The surface to be covered on this Zn peptidase from Bacillota is a patch of strands bordered by loops, where aromatic and aliphatic side chains lie among charged ones.

The target's sequence: MKELIHQLVRKYRTNCPFDIAKALGIHIRYCDLGSTTKGLYYHKLRRRFIVIHNGLTPEWERFVCAHELGHDRLHKGISRFFMEEHSYFSSGKFEQQANRFAVLLLSAGNPPLADETLDHYLPRIGLPKETALFFDHKTEQ

The starting design, a 64-residue minibinder: SNHDFDSMPDLIEAQLKEAKPSHYEGILGFIKWVQKDEPGDLDDDEKKRLEKLKQKVKKLIAEQ

A model of the two together, with the target as the first chain:
């Protein structure tokens, strides 16, 4: 996964998921997905779409766009309709991989400072605090 | 390619079969968006099927 992120960032010279999606020919749309769904990814007739719930904060909009882009890059040929508000932790493997993809992409080129906590890091790079759960956990060093 | 759906109603039906109640509002919003803002290549049959799916999802939400 980290190698895929490095290849994307190098190729497109950005970690912006909106710019990468556009460069890949993925259409970005906004609609009212109700109170619990933040985004979806689908393809039809060889066109690919990221749909983002309207009214998200800028941090959530970026994260949702990166998450759905993760589905395009990792789960080709599968339409994924539902990023739930409560899907941070209990989703299947595909959702966990898309969440991991998103945090790796959005943190690319701007790593944590020495001894920086996630509580300080996430706001600094414009990520929602809830995304702390998707960072790689390591055994005690 | 094997997972490309030929019609929007077939795509939505497949997702609805796997959906949990928490997904119904999102599915409803997506149906409305397809009907209005992403008209694509919807034929008359697809339009009728989407309208029926919309009403089905509205009933499922109301049963919550």
């Amino acid at each position: 996964m980290k190698e895929l992120i490095h290849q994307l960032v190098r190729k497109y010279r950005t970690n912006c998921p909106f710019d990468i999606a556009k460069a890949l020919g993925i259409h970005i749309r906004y609609c009212d997905l109700g109170s619990t769904t933040k985004g979806l990814y689908y393809h039809k007739l060889r066109r690919r779409f990221i749909v983002i719930h309207n009214g998200l904060t800028p941090e959530w909009e970026r994260f949702v766009c990166a998450h759905e882009l993760g589905h395009d890059r990792l789960h080709k040929g599968i339409s994924r309709f539902f990023m739930e508000e409560h899907s941070y932790f209990s989703s299947g493997k595909f959702e966990q991989q898309a969440n991991r993809f998103a945090v790796l992409l959005l943190s690319a080129g701007n790593p944590p400072l020495a001894d920086e906590t996630l509580d300080h890091y996430l706001p600094r790079i414009g990520l929602p605090k809830e995304t702390a759960l998707f960072f790689d956990h390591k055994t005690e060093q | 390619s094997n997972h490309d759906f030929d019609s929007m109603p077939d795509l939505i039906e497949a997702q609805l079969k796997e959906a949990k109640p928490s997904h119904y509002e999102g599915i409803l919003g997506f149906i409305k968006w397809v009907q209005k803002d992403e008209p694509g290549d919807l034929d008359d049959d697809e339009k009728k099927r989407l309208e029926k799916l919309k009403q089905k999802v509205k009933k499922l939400i109301a049963e919550q």

Every structure and effect described here comes from computation, not measurement. Each variant is made from the incumbent, the best design so far, and replaces it only by doing better. Residues belong to the binder unless identified as the target's.

Loop residue Phe5 grazes target Lys44 and Leu45, while Glu38, in another loop, forms salt bridges with target Arg29 and Arg47. What affinity change is expected for F5N/E38M? A decrease. No reliable pose emerges; losing the charge pairing is a plausible cause, but either mutation could be responsible.

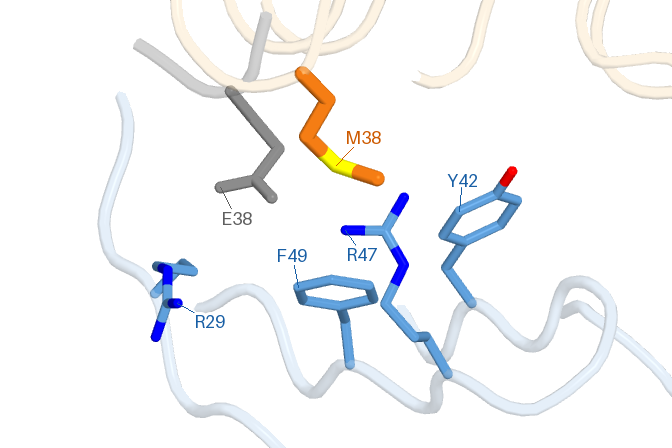
E38M beside target Arg29 and Arg47, with the old side chain gray, the new one orange and target residues blue. In every panel, a dashed line is a polar contact in that particular model; the discussion ignores those that don't recur across predictions.

In helix 2, Gly26 scarcely reaches target Leu33 and Thr37, and Ile27 rests against target Phe82. Is G26A/I27V a predicted gain, loss or neutral change for binding? A gain, and it becomes the incumbent. Ala26 packs against target Leu33 and Thr37, Val27 has no steady contact, and Phe5 gains a backbone hydrogen bond with target Leu45. The added methyl may fill a small gap, though neither mutation is tested alone.

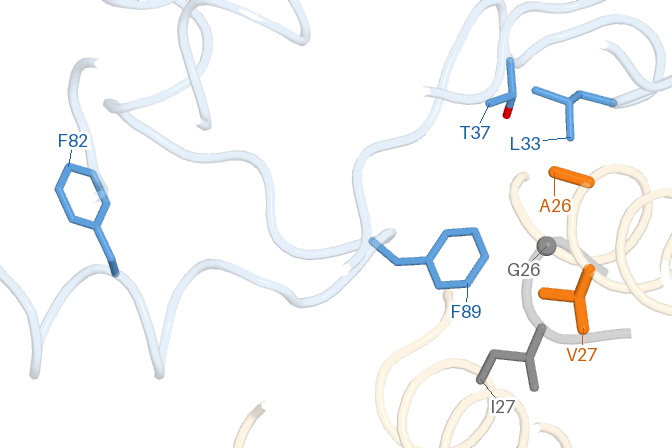
G26A/I27V with target Leu33, Thr37 and Phe82.

Farther along helix 2, Trp33 lies against target Arg29 and Cys31. Should W33H improve, impair or maintain binding? It is predicted to improve it, and is carried forward. His33 keeps the same partners, while new hydrogen bonds link the His3 backbone to target Gly77 and the Asp41 backbone to target Lys44. Perhaps the smaller ring lets the binder settle better.

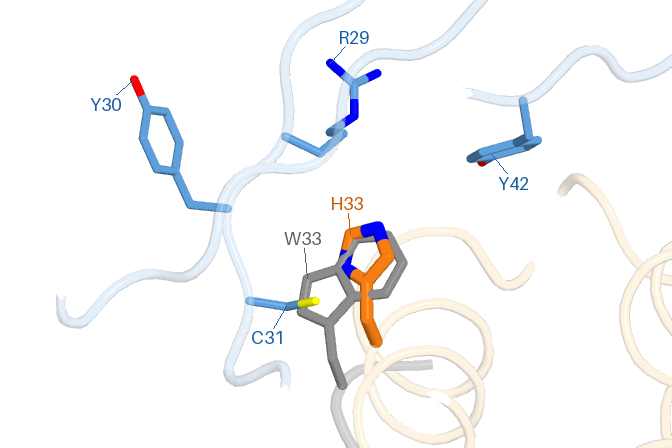
W33H with target Arg29 and Cys31.

Loop residue Asp4 touches target His43 and hydrogen-bonds to the backbone of target Lys44 and Leu45. Phe30, in helix 2, meets target Leu40, Tyr42 and Phe81. Is D4N/F30I expected to bind less well than the incumbent? Yes, it is predicted to bind more weakly. Asn4 only brushes target His43, while Ile30 reaches target Leu33 and Val51 but loses target Tyr42, as does Leu11. Lost hydrogen bonds or lost aromatic packing could explain this.

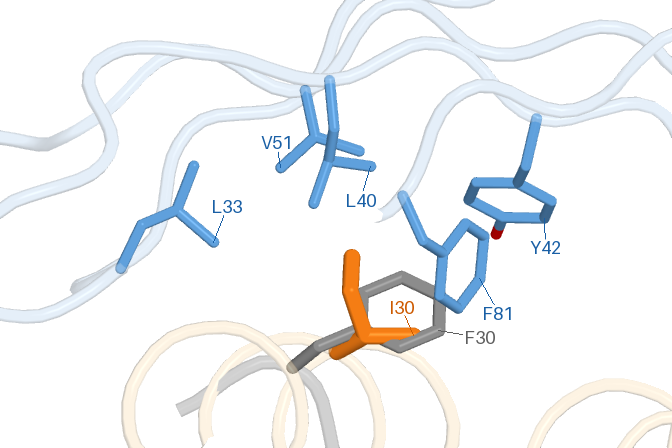
F30I with target Leu33, Leu40, Tyr42, Val51 and Phe81.

His33 sits against target Arg29 and Cys31; loop residue Asp41 bonds to target Lys44 and pairs with target Arg47. What affinity change is expected for H33V/D41W? A large decrease. Val33 adds target Phe49 as a partner, Trp41 replaces the salt bridge with packing, and the pose shifts, costing hydrogen bonds at His3 and Asp4. The extra nonpolar contact apparently cannot compensate.

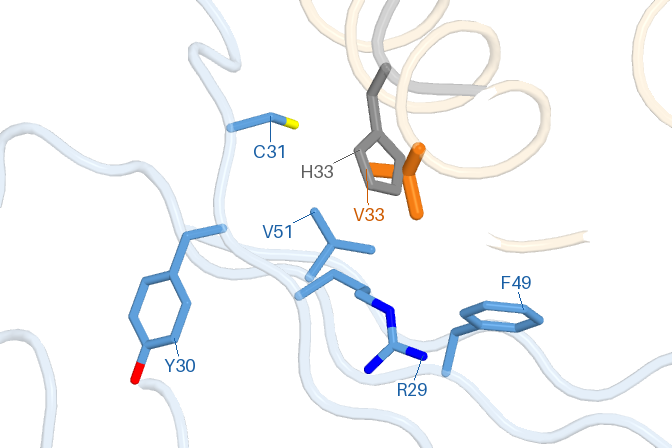
H33V with target Arg29, Cys31 and Phe49.

Asn2, in the N-terminal loop, grazes target Gly77. Ala26 nestles among target Leu33, Thr37 and Phe82, sharing a backbone hydrogen bond with that leucine. Is N2L/A26W a predicted gain, loss or neutral change? A large loss. The binder cannot be placed with confidence, probably because tryptophan overfills the space around position 26, although N2L may contribute.

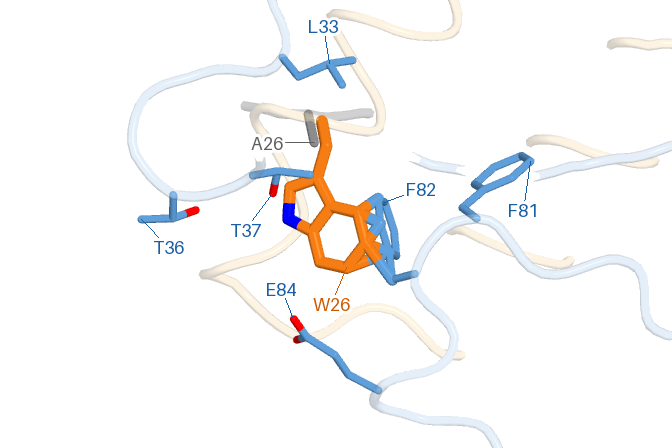
A26W with target Leu33, Thr37 and Phe82.

Phe30 covers target Leu40, Tyr42 and Phe81. Should F30K improve, impair or maintain binding? It is predicted to impair it severely. No dependable pose remains, likely because lysine removes the ring and brings a charge into a hydrophobic patch.

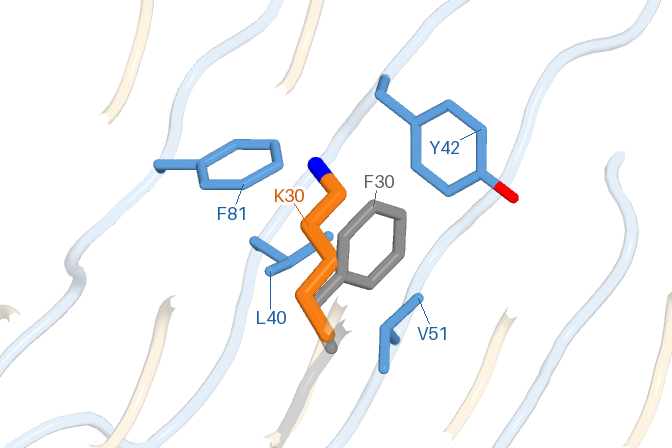
F30K laid onto the earlier design's pose, with target Leu40, Tyr42 and Phe81.

Early in helix 2, Ser22 hydrogen-bonds through its backbone to target Thr36. Is S22F expected to bind less well? No, its predicted binding is comparable, so the incumbent stays. Phe22 makes the same bond, which presumably depends little on the side chain.

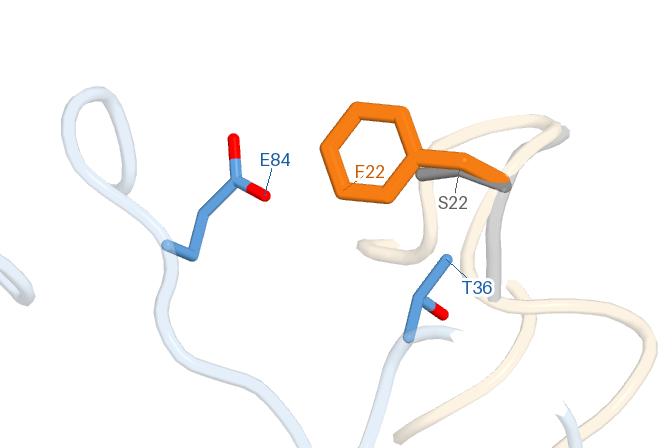
S22F with target Thr36 and Glu84.

Loop residue Asp6 skims target Lys44 and Leu45. His23, in helix 2, packs against target Phe82 and Glu84 and hydrogen-bonds to the latter. What affinity change is expected for D6Y/H23I? A large decrease. Tyr6 stays peripheral, and Ile23 keeps only the packing with target Glu84; His3, Asp4 and Ala19 also lose contacts. Histidine's combination of ring and hydrogen-bond donor may be what is missed, though D6Y cannot be excluded.

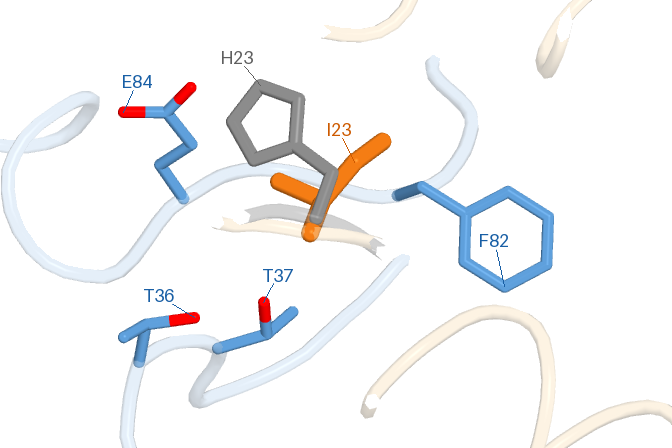
H23I with target Phe82 and Glu84.

Asn2 makes only glancing contact with target Gly77. Is N2D a predicted gain, loss or neutral change? Neutral, and it is not kept. Asp2 finds no steady partner, suggesting there is little here to lose.

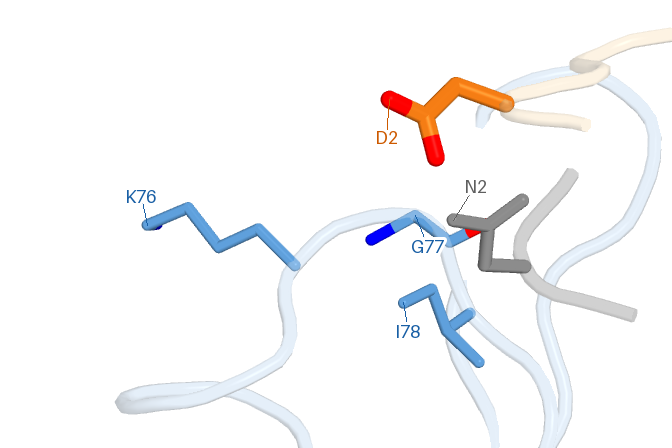
N2D with target Lys76, Gly77 and Ile78, the old binder laid onto the new pose.

Ala26 contacts target Leu33, Thr37 and Phe82, while Glu46, in helix 3, hardly reaches target Lys44. Should A26V/E46G improve, impair or maintain binding? The prediction is severe impairment. There is no trustworthy pose to inspect: branched valine may crowd the interface, glycine may destabilize helix 3, or both.

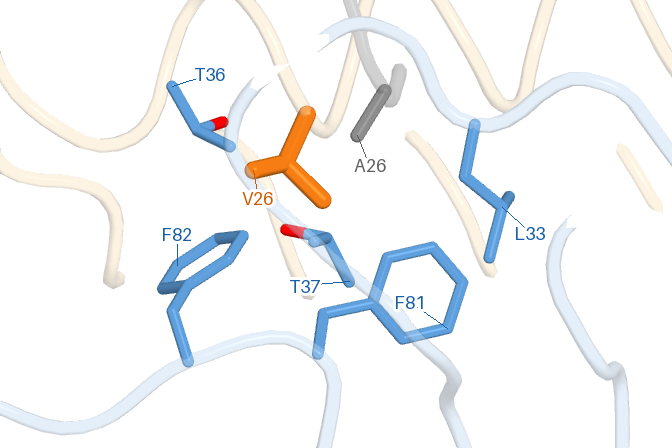
A26V with target Leu33, Thr37 and Phe82.

Asn2 brushes target Gly77, and Ala19, in the loop before helix 2, leans on target Phe82. Would N2H/A19G be expected to bind less well? Yes, its predicted binding is weaker. Neither new residue holds a steady contact, and target Phe82 also loses its packing with His23 and Val27, both of which reach it in the incumbent. A flexible glycine plausibly loosens this cluster, though its effect is not isolated.

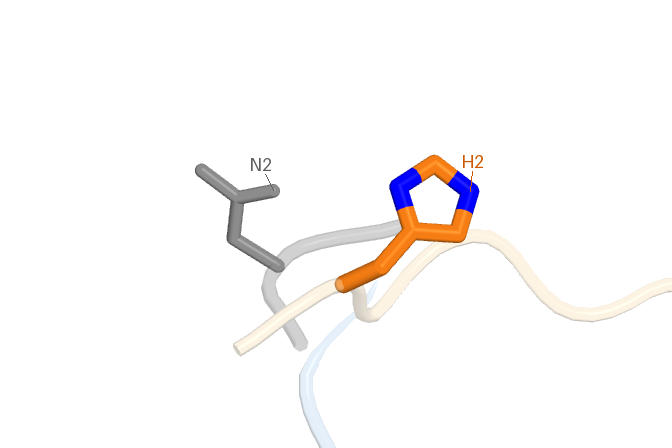
N2H, the old binder laid onto the new pose, with no target residue near enough to draw.

Ser22 holds target Thr36 through its own backbone. What affinity change is expected for S22Y? None to speak of, so serine stays. Tyr22 keeps that bond and adds packing and a hydrogen bond with target Glu85, while His3 loses its bond to target Gly77. New contacts need not add up to a better design.

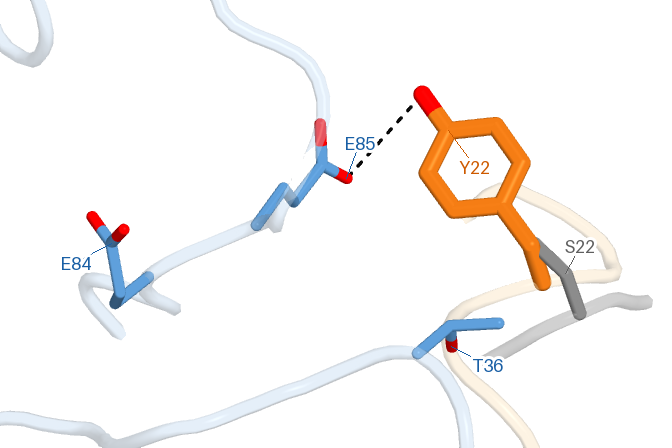
S22Y with target Thr36, Glu84 and Glu85.

Ala26 tucks against target Leu33, Thr37 and Phe82. Is A26M alone a predicted gain, loss or neutral change? A large loss. Met26 extends to target Leu40 and Phe81 but gives up target Phe82 and the backbone bond with target Leu33. His33 gains contacts, while His3, Asp4 and Leu11 lose some. The longer side chain seems to disturb how the binder sits, consistent with the tryptophan and valine variants.

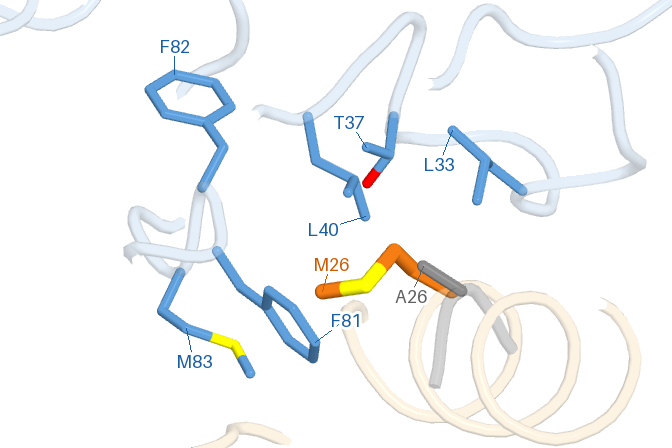
A26M with target Leu33, Thr37, Leu40, Phe81 and Phe82.

In helix 1, Gln15 lies against target Phe81 and Phe82. Should Q15M improve, impair or maintain binding? It is predicted to improve it, and becomes the incumbent. Met15 touches the same rings, which probably suit a nonpolar thioether better than an amide. Asp4 gains packing with target Arg46, and Phe5 gains backbone bonds with target His43 and Leu45, although Phe30 loses target Phe81 and Asp41 its bond to target Lys44.

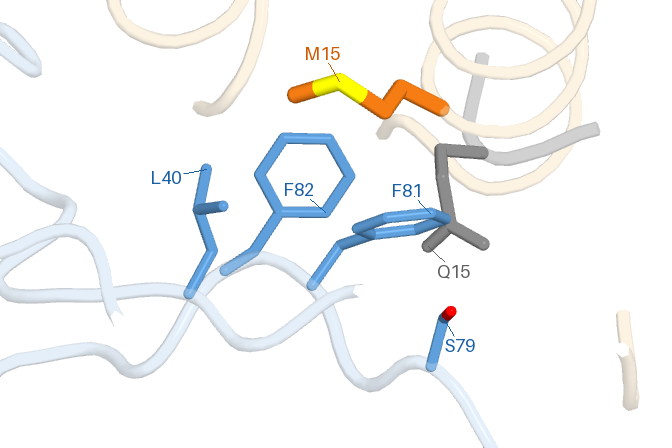
Q15M with target Phe81 and Phe82.

Asp4 now packs along target His43 through Arg46, bonding to the backbone of target Lys44, Leu45 and Arg46; Ser22 still holds target Thr36. Is D4N/S22N expected to bind less well? No, it is predicted to bind about as well, and the incumbent stands. Asn4 packs less but keeps the bonds to target Leu45 and Arg46, while Asn22 adds one to target Glu84. Both mutations may be mild, or they may offset each other.

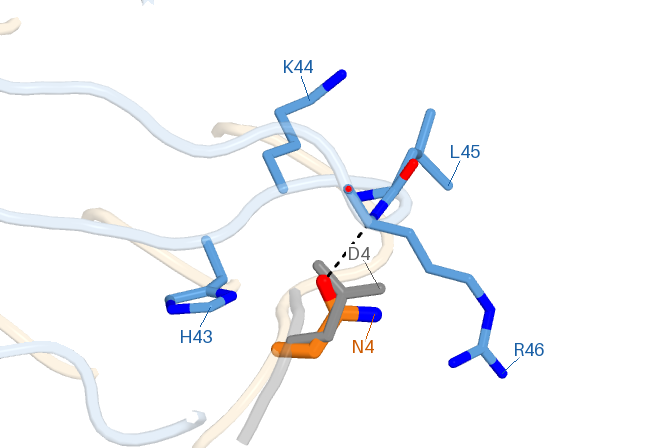
D4N with target His43, Lys44, Leu45 and Arg46.

Asp41 now only grazes target Lys44 and Arg47. What affinity change is expected for D41Q? Essentially none, so it is not adopted. Gln41 hydrogen-bonds to target Lys44, perhaps trading a loose charge attraction for a contact of similar worth.

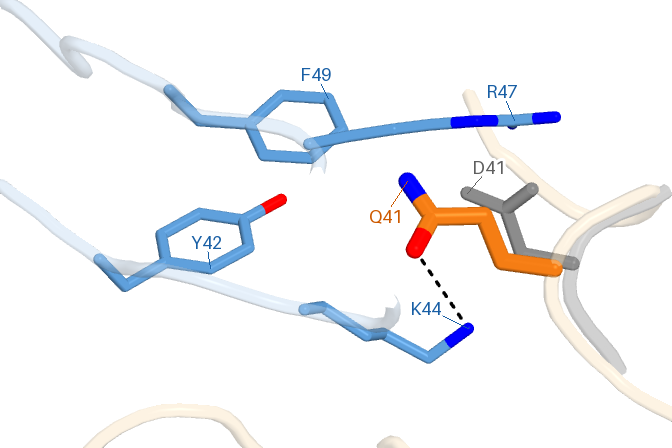
D41Q with target Lys44 and Arg47.

The best design overall carries Q15M/G26A/I27V/W33H. Its modelled interface is confident, and it is predicted to bind far better than the start.

Its sequence: SNHDFDSMPDLIEAMLKEAKPSHYEAVLGFIKHVQKDEPGDLDDDEKKRLEKLKQKVKKLIAEQ

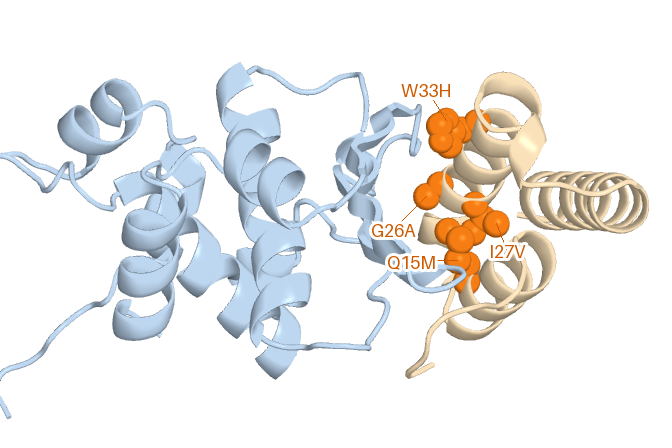
The whole final complex, target pale blue and binder pale orange, with side chains that differ from the start as orange spheres.

What, then, does this target want from a binder? The predictions favor nonpolar cover for target Leu40, Tyr42, Phe81 and Phe82, supplied by Met8, Leu11, Met15, Ala19, Val27 and the aromatic Phe30. They favor a side chain as small as alanine at 26, methionine over glutamine at 15, and histidine over tryptophan at 33.

Around that center, the favored design keeps polar partners: His23 for target Glu84, Glu25 for target Ser35, Glu38 for target Arg29, and residues 3 to 5 for the target's backbone. Position 22 tolerates varied side chains, and positions 2 and 41 accept conservative polar changes. The predictions argue against bulk at 26 and lysine at 30 and, less certainly because those mutations come in pairs, against glycine at 19 or aliphatic replacements for His23, Phe30, His33 and Glu38.